# Recognition of RuvC by a nanobody

The target was the crossover junction endodeoxyribonuclease RuvC from Shewanella sp., an enzyme that cleaves Holliday junctions during DNA recombination.

Target sequence: MAIILGVDPGSRITGYGVIQCLGRQQLYLGSGCIRTSGEDLPLRLKQIFDGISEIIRQYQPDEFAIERVFLAKNADSALKLGQARGAAIVAATVANLPVAEYSATQIKNAVVGTGRAKKEQVQHMIQQLLKLPAAPQADAADALGVAVCHYHTNQSLVALSGRATTRTYGRYR

The site centred on a stretch of β-sheet that included Gln20, Leu22 and the strand from Gln25 to Gly30. Around it lay the target's N-terminus and the ends of the helices bearing Tyr59 and Leu130, with their adjoining loops.

Starting nanobody: QVQLQESGGGLVQAGGSLRLSCAASGNTDSIKAMGWYRQAPGKEREFVAAINWLGSTLYADSVKGRFTISRDNAKNTVYLQMNSLKPEDTAVYYCASMNLAYWGQGTQVTVSS

Predicted starting complex, target first:
């Protein structure tokens, strides 16, 4: 059994999703967005760090998973996204959480069964899997997809090896 | 900030039933899920069942089909209906918030053969 925090990073909007998993069962715990304000990038990065740190305090996750981003429209956007990702990862590392990273293709494969899935297909499947009464906000849904991807990936590896490849950690308190 | 109080434990014969209650008080708006854990003497505490604020549930394999978790929004109370009880269900049962910040004191369940 594990509580997983998934994150969809963004310099303006960072999505998060939290699930609890046991066997084939997944329980939705919460999701939302950290929205940054102002023009000052260092302060926006601090807002991301503080927001993720607060989510970690509230949900006490055992594991942290974040979307890996390879492509951006231009170099400036790529740098800002990388910095936002870094802020979120540092928050997890300060909390002594193991960090896993997944590509968009890995997330789509795990949630929908095809790496070519459209965003709406991933969001729809997340709503179904977690039994949500309405679709969550898009960035929050994407973050939940990261968490689901993380769980399914580790569950498959455990089945293949007969051993957990993601260590079960007692939460550090 | 939040207090959890269990009730409903006791002694019951194998095959019998008990219903546990966990009443939450204080600042309960921040609690998005609650659950039950149990600890037998000399064993590690183990997960039993959980329910979120949307009514979705999660069960340990050892209790599926025998135990049912439910909630009453008006009373801020979560219930564990335990049916077809076995001697191996004997333990102290704890109610907890799923962020594990808040725990009840525990209630003893003893199942005799």
């Amino acid at each position: 059994m594990a509580i997983i925090l998934g994150v969809d990073p963004g310099s303006r909007i960072t999505g998060y999703g939290v699930i609890q998993c046991l066997g084939r069962q997944q329980l939705y715990l919460g999701s939302g967005c950290i929205r940054t304000s102002g023009e000052d990038l260092p302060l926006r990065l601090k807002q991301i760090f503080d927001g993720i740190s607060e989510i970690i305090r509230q949900y006490q996750p055992d594991e942290f998973a974040i979307e890996r981003v390879f492509l951006a429209k231009n170099a400036d956007s790529a740098l800002k996204l990388g910095q936002a990702r870094g802020a979120a990862i540092v928050a997890a590392t300060v909390a002594n959480l193991p960090v896993a990273e997944y590509s968009a293709t890995q997330i789509k494969n795990a949630v929908v069964g095809t790496g070519r899935a459209k965003k709406e297909q991933v969001q729809h499947m997340i709503q179904q899997l977690l039994k949500l009464p309405a679709a969550p906000q898009a960035d929050a849904a994407d973050a939940l997809g990261v968490a689901v991807c993380h769980y399914h990936t580790n569950q498959s590896l455990v089945a293949l090896s007969g051993r957990a490849t993601t260590r079960t950690y007692g939460r550090y308190r | 900030q939040v207090q959890l109080q269990e009730s409903g434990g006791g002694l019951v014969q194998a095959g019998g039933s008990l219903r546990l209650s966990c009443a939450a008080s204080g600042n309960t708006d921040s609690i998005k899920a609650m659950g039950w854990y149990r600890q037998a003497p000399g064993k590690e505490r183990e997960f039993v069942a959980a329910i979120n604020w949307l009514g979705s549930t999660l069960y340990a394999d050892s209790v599926k089909g025998r135990f049912t978790i439910s909630r009453d929004n008006a009373k801020n109370t979560v219930y564990l209906q335990m049916n077809s009880l076995k001697p191996e269900d004997t333990a102290v049962y704890y109610c907890a918030s799923m962020n594990l910040a808040y725990w009840g004191q525990g209630t003893q369940v003893t199942v005799s053969s």

Residues are numbered sequentially along each chain, not by an antibody scheme. In the starting complex, the binder's CDR2 loop lay along the strand, with Asn52 hydrogen-bonded to the backbone of target Tyr28. Phe47 of the binder framework rested against target Met1 and Leu22, while CDR3 reached target Tyr59. All structures and outcomes here are computed predictions, plausible but not verified by measurement.

## CDR2 along the target strand

Round 1 introduced S56E, and with this mutation the nanobody was predicted to bind much less strongly. Ser56 of CDR2 had only grazed target Leu27 and Lys131, yet with glutamate there the binder could not be placed reliably. Any attraction to the lysine was apparently too little to pay for accommodating a longer, charged side chain.

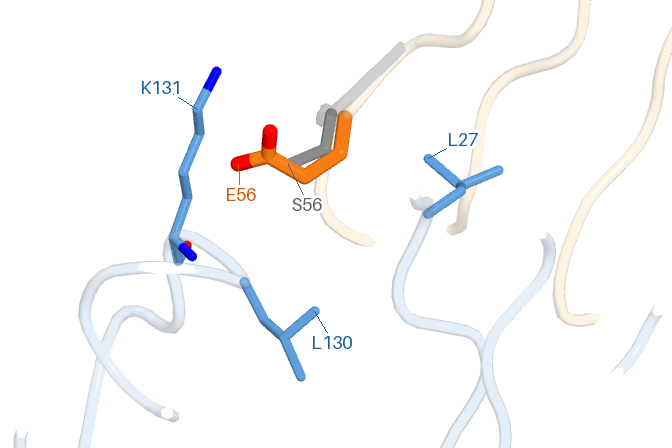
S56E beside target Leu27, Leu130 and Lys131, with the old side chain gray, the new one orange and target residues blue. In every panel, a dashed line is a polar contact in that particular model; some don't hold up in repeat predictions, and the text doesn't count them.

In round 2, S56L likely disfavored complex formation, also by a large margin. The serine's light contacts again gave way to an uncertain binding arrangement. Because leucine is uncharged, charge alone could not explain both results, and the serine's small size or hydroxyl may have mattered. The starting design remained the baseline.

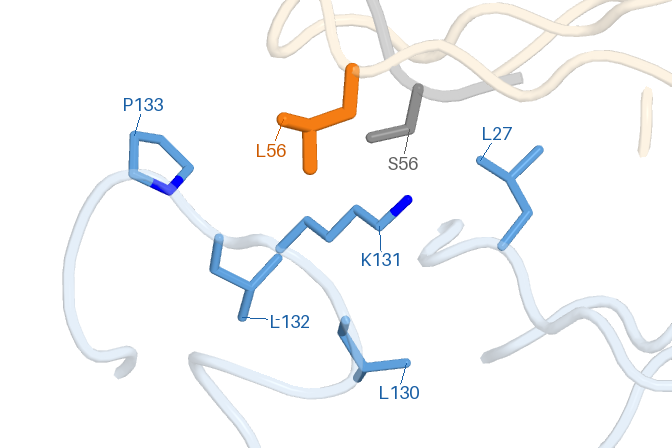
S56L beside target Leu27 and the segment from Leu130 to Pro133.

Round 3 compared L58I with the baseline, and the computed outcome was strongly positive for binding. Leu58 of CDR2 had lain against target Gln20, Leu22, Gln25 and Leu27, whereas isoleucine kept only Gln25 and Leu27. The contacts therefore did not explain the gain, although β-branched residues favor extended backbones and isoleucine may have steadied this segment. L58I entered the baseline.

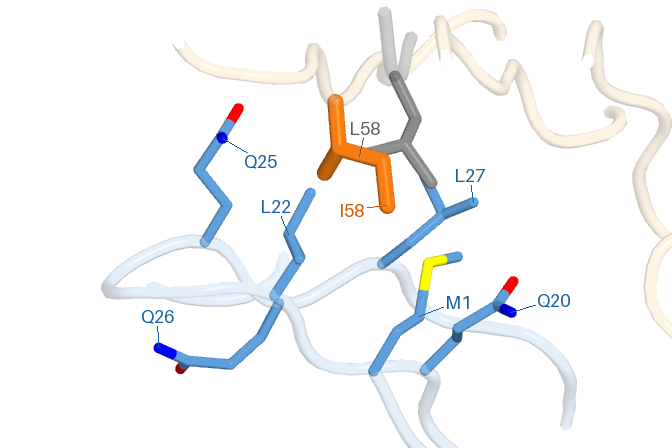
L58I among target Gln20, Leu22, Gln25 and Leu27.

With W53F, in round 4, the nanobody was expected to bind about as strongly as before. Trp53 of CDR2 had brushed target Tyr28 and Leu29, and phenylalanine settled more closely against Tyr28. Either aromatic ring seemed adequate, and tryptophan was retained.

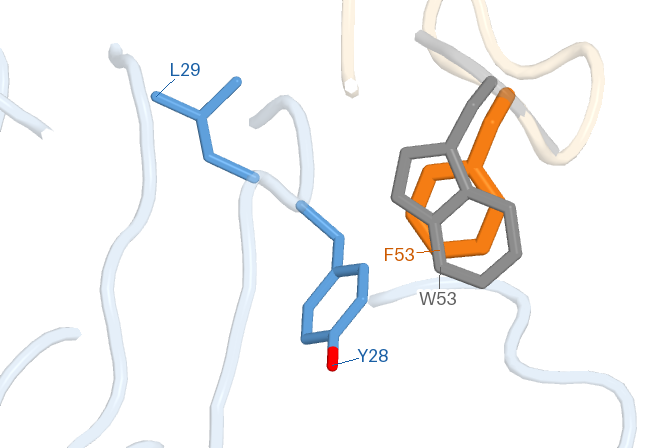
W53F next to target Tyr28 and Leu29.

## CDR1 and CDR3 between sheet and helix

A33I, the mutation of round 5, likely disfavored complex formation. Ala33 of CDR1 had scarcely reached target Leu27 and Leu29, while isoleucine pressed against both. The binder also shifted, bringing its Trp53 against target Tyr28 and its Ile58 against target Leu22. The added contact brought no benefit, perhaps because the extra bulk pushed the binder out of a better orientation.

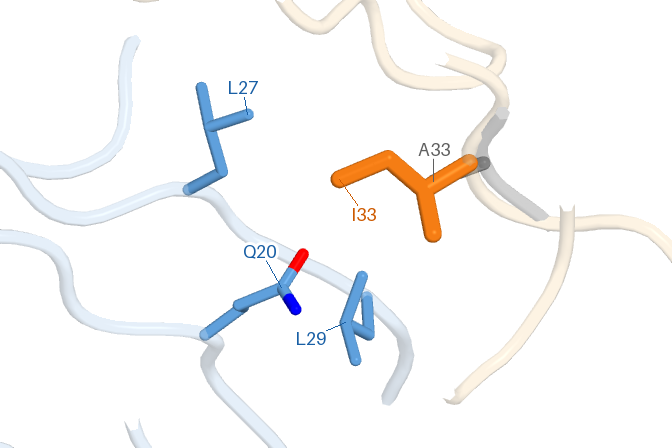
A33I facing target Gln20, Leu27 and Leu29.

For M98G in round 6, the computed outcome was strongly negative for binding. Met98 of CDR3 had rested on target Gln20, and the glycine variant yielded no dependable complex. Glycine removes the side chain and frees the backbone, so lost packing, a looser loop or both could have been responsible.

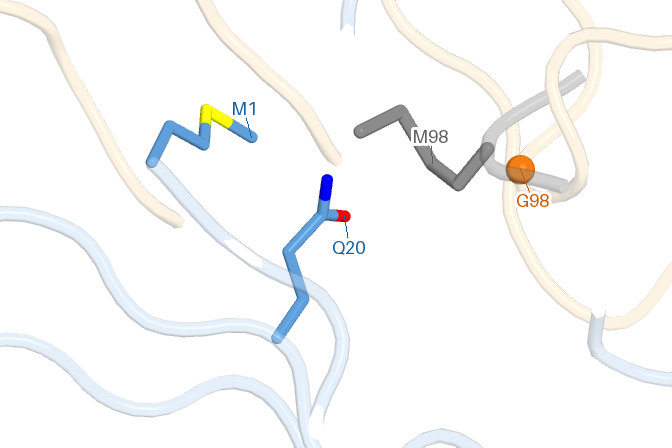
M98G superimposed on the earlier design's pose, near target Met1 and Gln20.

Given A33K in round 7, the nanobody was predicted to bind far less strongly. Alanine had sat lightly against target Leu27 and Leu29, but lysine left the binder without a well-defined position. A charge is costly to bury beside leucines, and together with A33I the result suggested a cramped, nonpolar space. The binder kept Ala33.

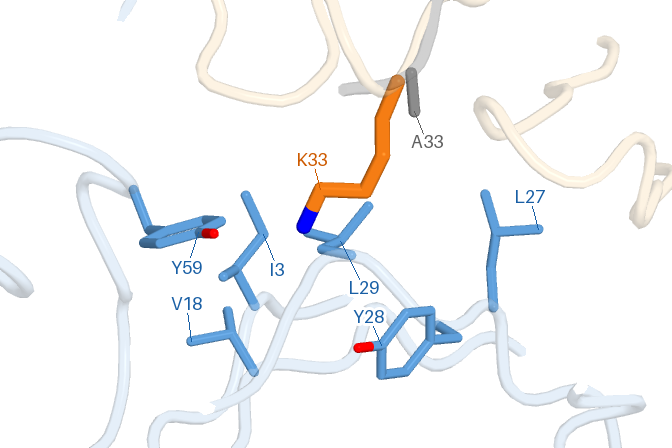
A33K superimposed on the earlier design's pose, near target Val18, Leu27, Leu29 and Tyr59.

In round 8, N99E likely disfavored complex formation severely. Asn99 of CDR3 had hydrogen-bonded to the backbone of target Gln58 and leaned on target Tyr59, whereas no credible arrangement emerged with glutamate. An amide can donate a hydrogen bond to the carbonyls exposed at a helix end, which a carboxylate would probably repel.

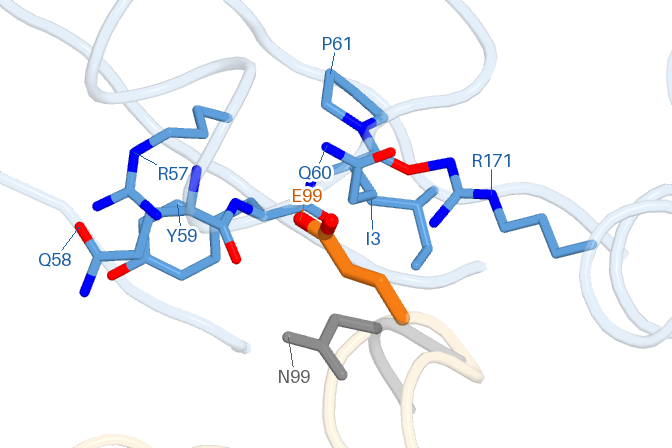
N99E superimposed on the earlier design's pose, beside target Gln58, Tyr59 and Gln60.

Round 9 set N99S against the baseline, with a computed outcome that was negative for binding. Serine merely skimmed target Ile3, Tyr59 and Gln60, and the hydrogen bond to target Gln58 was gone. Although polar, it appeared too short to do the work of asparagine, which stayed in place.

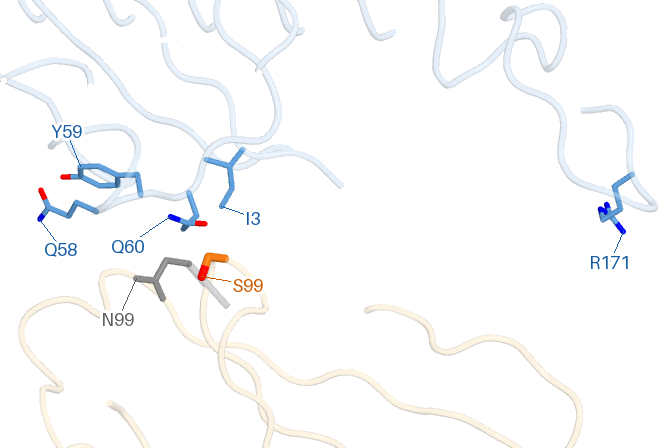
N99S beside target Ile3, Gln58, Tyr59 and Gln60.

## The margins of the interface

When round 10 introduced I51Q, the nanobody was expected to bind about as strongly as the baseline. Isoleucine and glutamine at this CDR2 position each made only glancing contact with target Leu27, suggesting little direct part in recognition. The mutation was not carried forward.

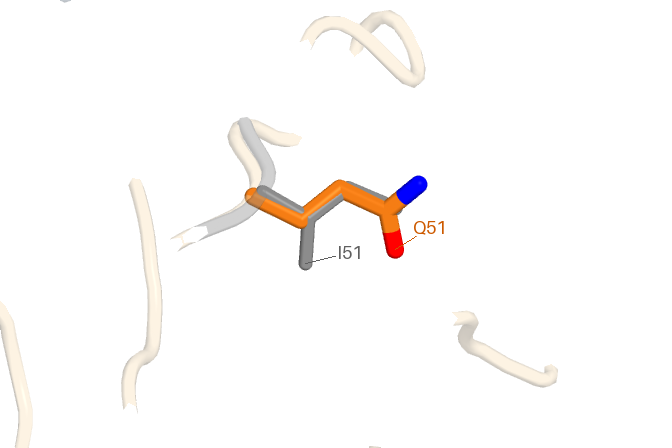
I51Q, with no target residue near enough to be drawn.

S56K, in round 11, likely disfavored complex formation by a wide margin. Binder Ser56 had lightly touched target Leu27, Leu130 and Lys131, and the lysine variant could not be positioned with confidence. Repulsion from Lys131 was possible, but the earlier glutamate and leucine results pointed to size as the shared problem.

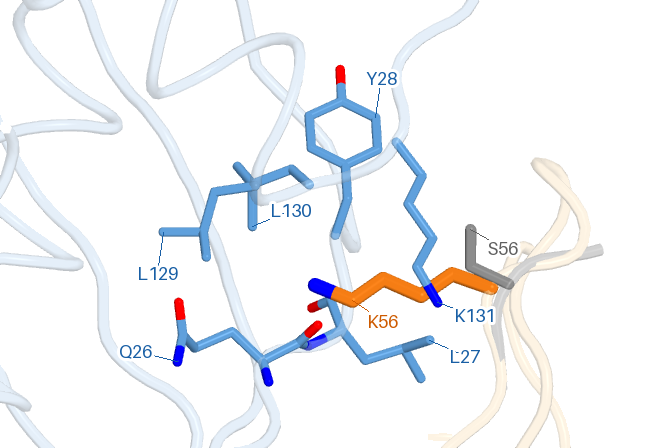
S56K superimposed on the earlier design's pose, near target Leu27, Leu130 and Lys131.

Round 12 compared L100R with the baseline, and the computed outcome was positive for binding. Leu100 of CDR3 had made no lasting contact with the target. Arginine formed a salt bridge with target Asp62 and a hydrogen bond to the backbone of target Gln60, while binder Trp53 settled against target Tyr28 and Leu29. The long, cationic side chain probably helped by reaching polar partners that leucine could not use. L100R joined L58I in the baseline.

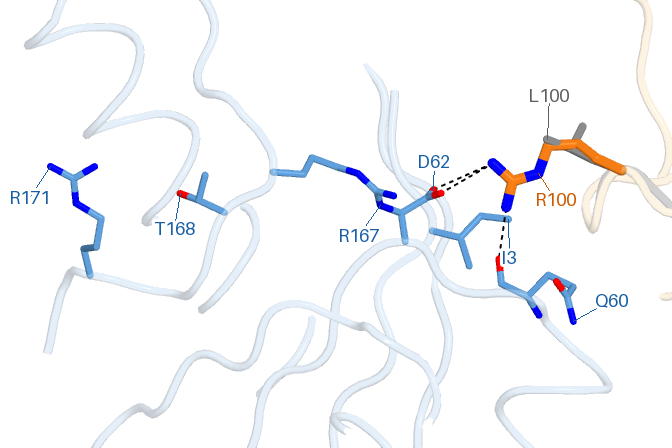
L100R near target Ile3, Gln60 and Asp62.

## The sheet face and its neighboring loop

With I58V, in round 13, the nanobody was predicted to bind less strongly. In the current baseline, binder Ile58 lay against target Gln20, Gln25 and Leu27, and valine lost the contact with Gln20. Valine is also β-branched but is one carbon smaller, so branching apparently had to be combined with sufficient reach.

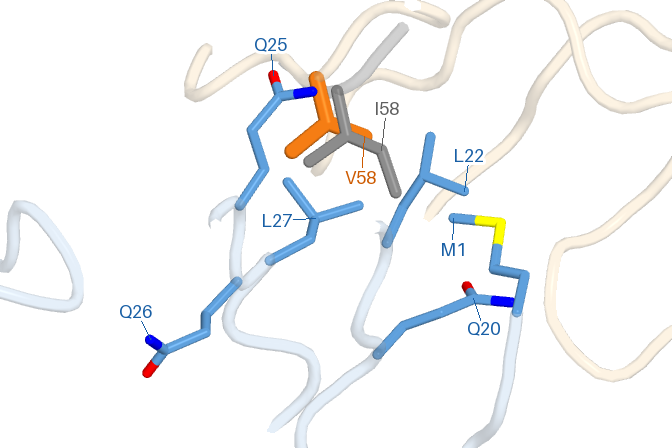
I58V among target Gln20, Leu22, Gln25 and Leu27.

In round 14, S56R likely disfavored complex formation. Where serine had grazed target Leu27, Leu130 and Lys131, arginine lay along Lys131 and hydrogen-bonded to its backbone. These new contacts did not account for the loss. The cost of fitting a larger residue may have outweighed them, and the binder kept Ser56.

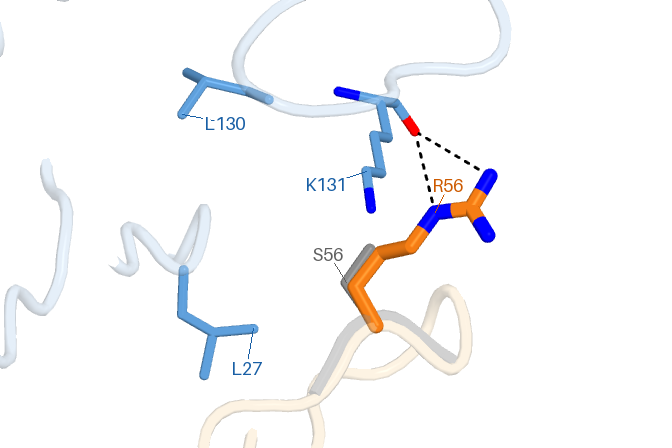
S56R beside target Leu27, Leu130 and Lys131.

For L54G in round 15, the computed outcome was negative for binding. Leu54 of CDR2 had nestled against target Tyr28 and Pro133, whereas glycine maintained no contact. The aromatic and proline rings offered a nonpolar surface that presumably rewarded hydrophobic cover, and leucine was retained.

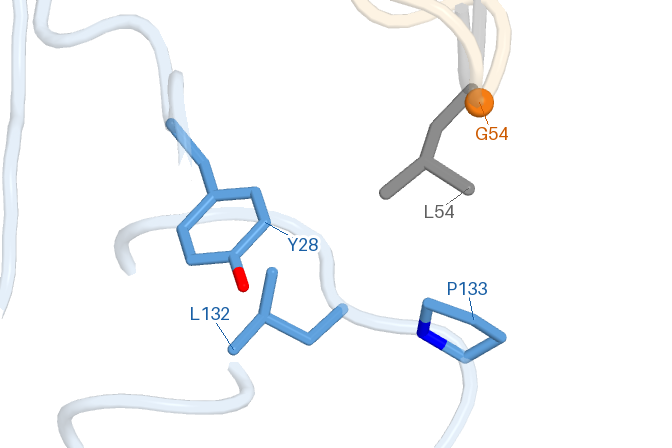
L54G facing target Tyr28, Leu132 and Pro133.

Given M98V in round 16, the nanobody was predicted to bind more strongly. Binder Met98 had rested on target Gln20, and valine preserved that contact while adding target Leu29. A compact, branched side chain may have both fitted the sheet and restrained CDR3, consistent with the opposite result for glycine. M98V was carried forward.

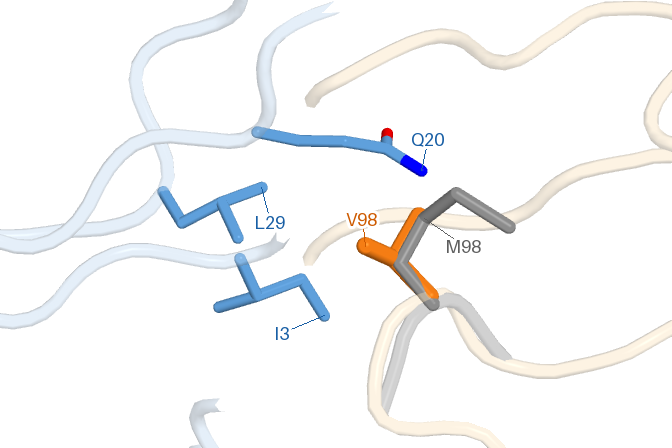
M98V near target Ile3, Gln20 and Leu29.

## The interface as a whole

The best design carried L58I/M98V/L100R. It was predicted to be a far better binder than the starting nanobody, and its interface was modelled with confidence.

Final nanobody: QVQLQESGGGLVQAGGSLRLSCAASGNTDSIKAMGWYRQAPGKEREFVAAINWLGSTIYADSVKGRFTISRDNAKNTVYLQMNSLKPEDTAVYYCASVNRAYWGQGTQVTVSS

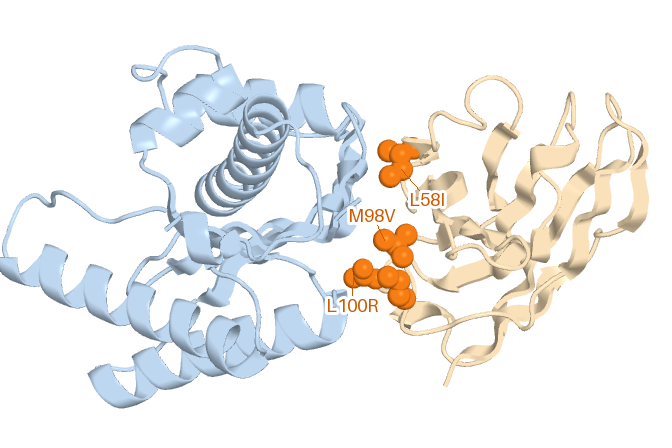
The final complex, with the target pale blue, the binder pale orange and the side chains changed by L58I/M98V/L100R as orange spheres.

The predictions favored a binder that covered the target's sheet with closely fitted nonpolar side chains and secured it with hydrogen bonds. In CDR2, this meant isoleucine at position 58 against target Gln20, Gln25 and Leu27, leucine at 54 against target Tyr28 and Pro133, and an aromatic ring at 53. Binder Asn52 and the backbone of binder Tyr59 bonded to the strand, while framework Tyr37 and Phe47 covered target Met1, although none of these was varied.

In CDR3, the predictions favored compact valine at 98, asparagine at 99 to bond with the backbone of target Gln58, and arginine at 100 to pair with target Asp62. They disfavored enlarging binder Ala33 or Ser56, even when that added contacts, as well as reducing positions 54 or 98 to glycine, shortening 58 or 99, and placing an acidic side chain at 99.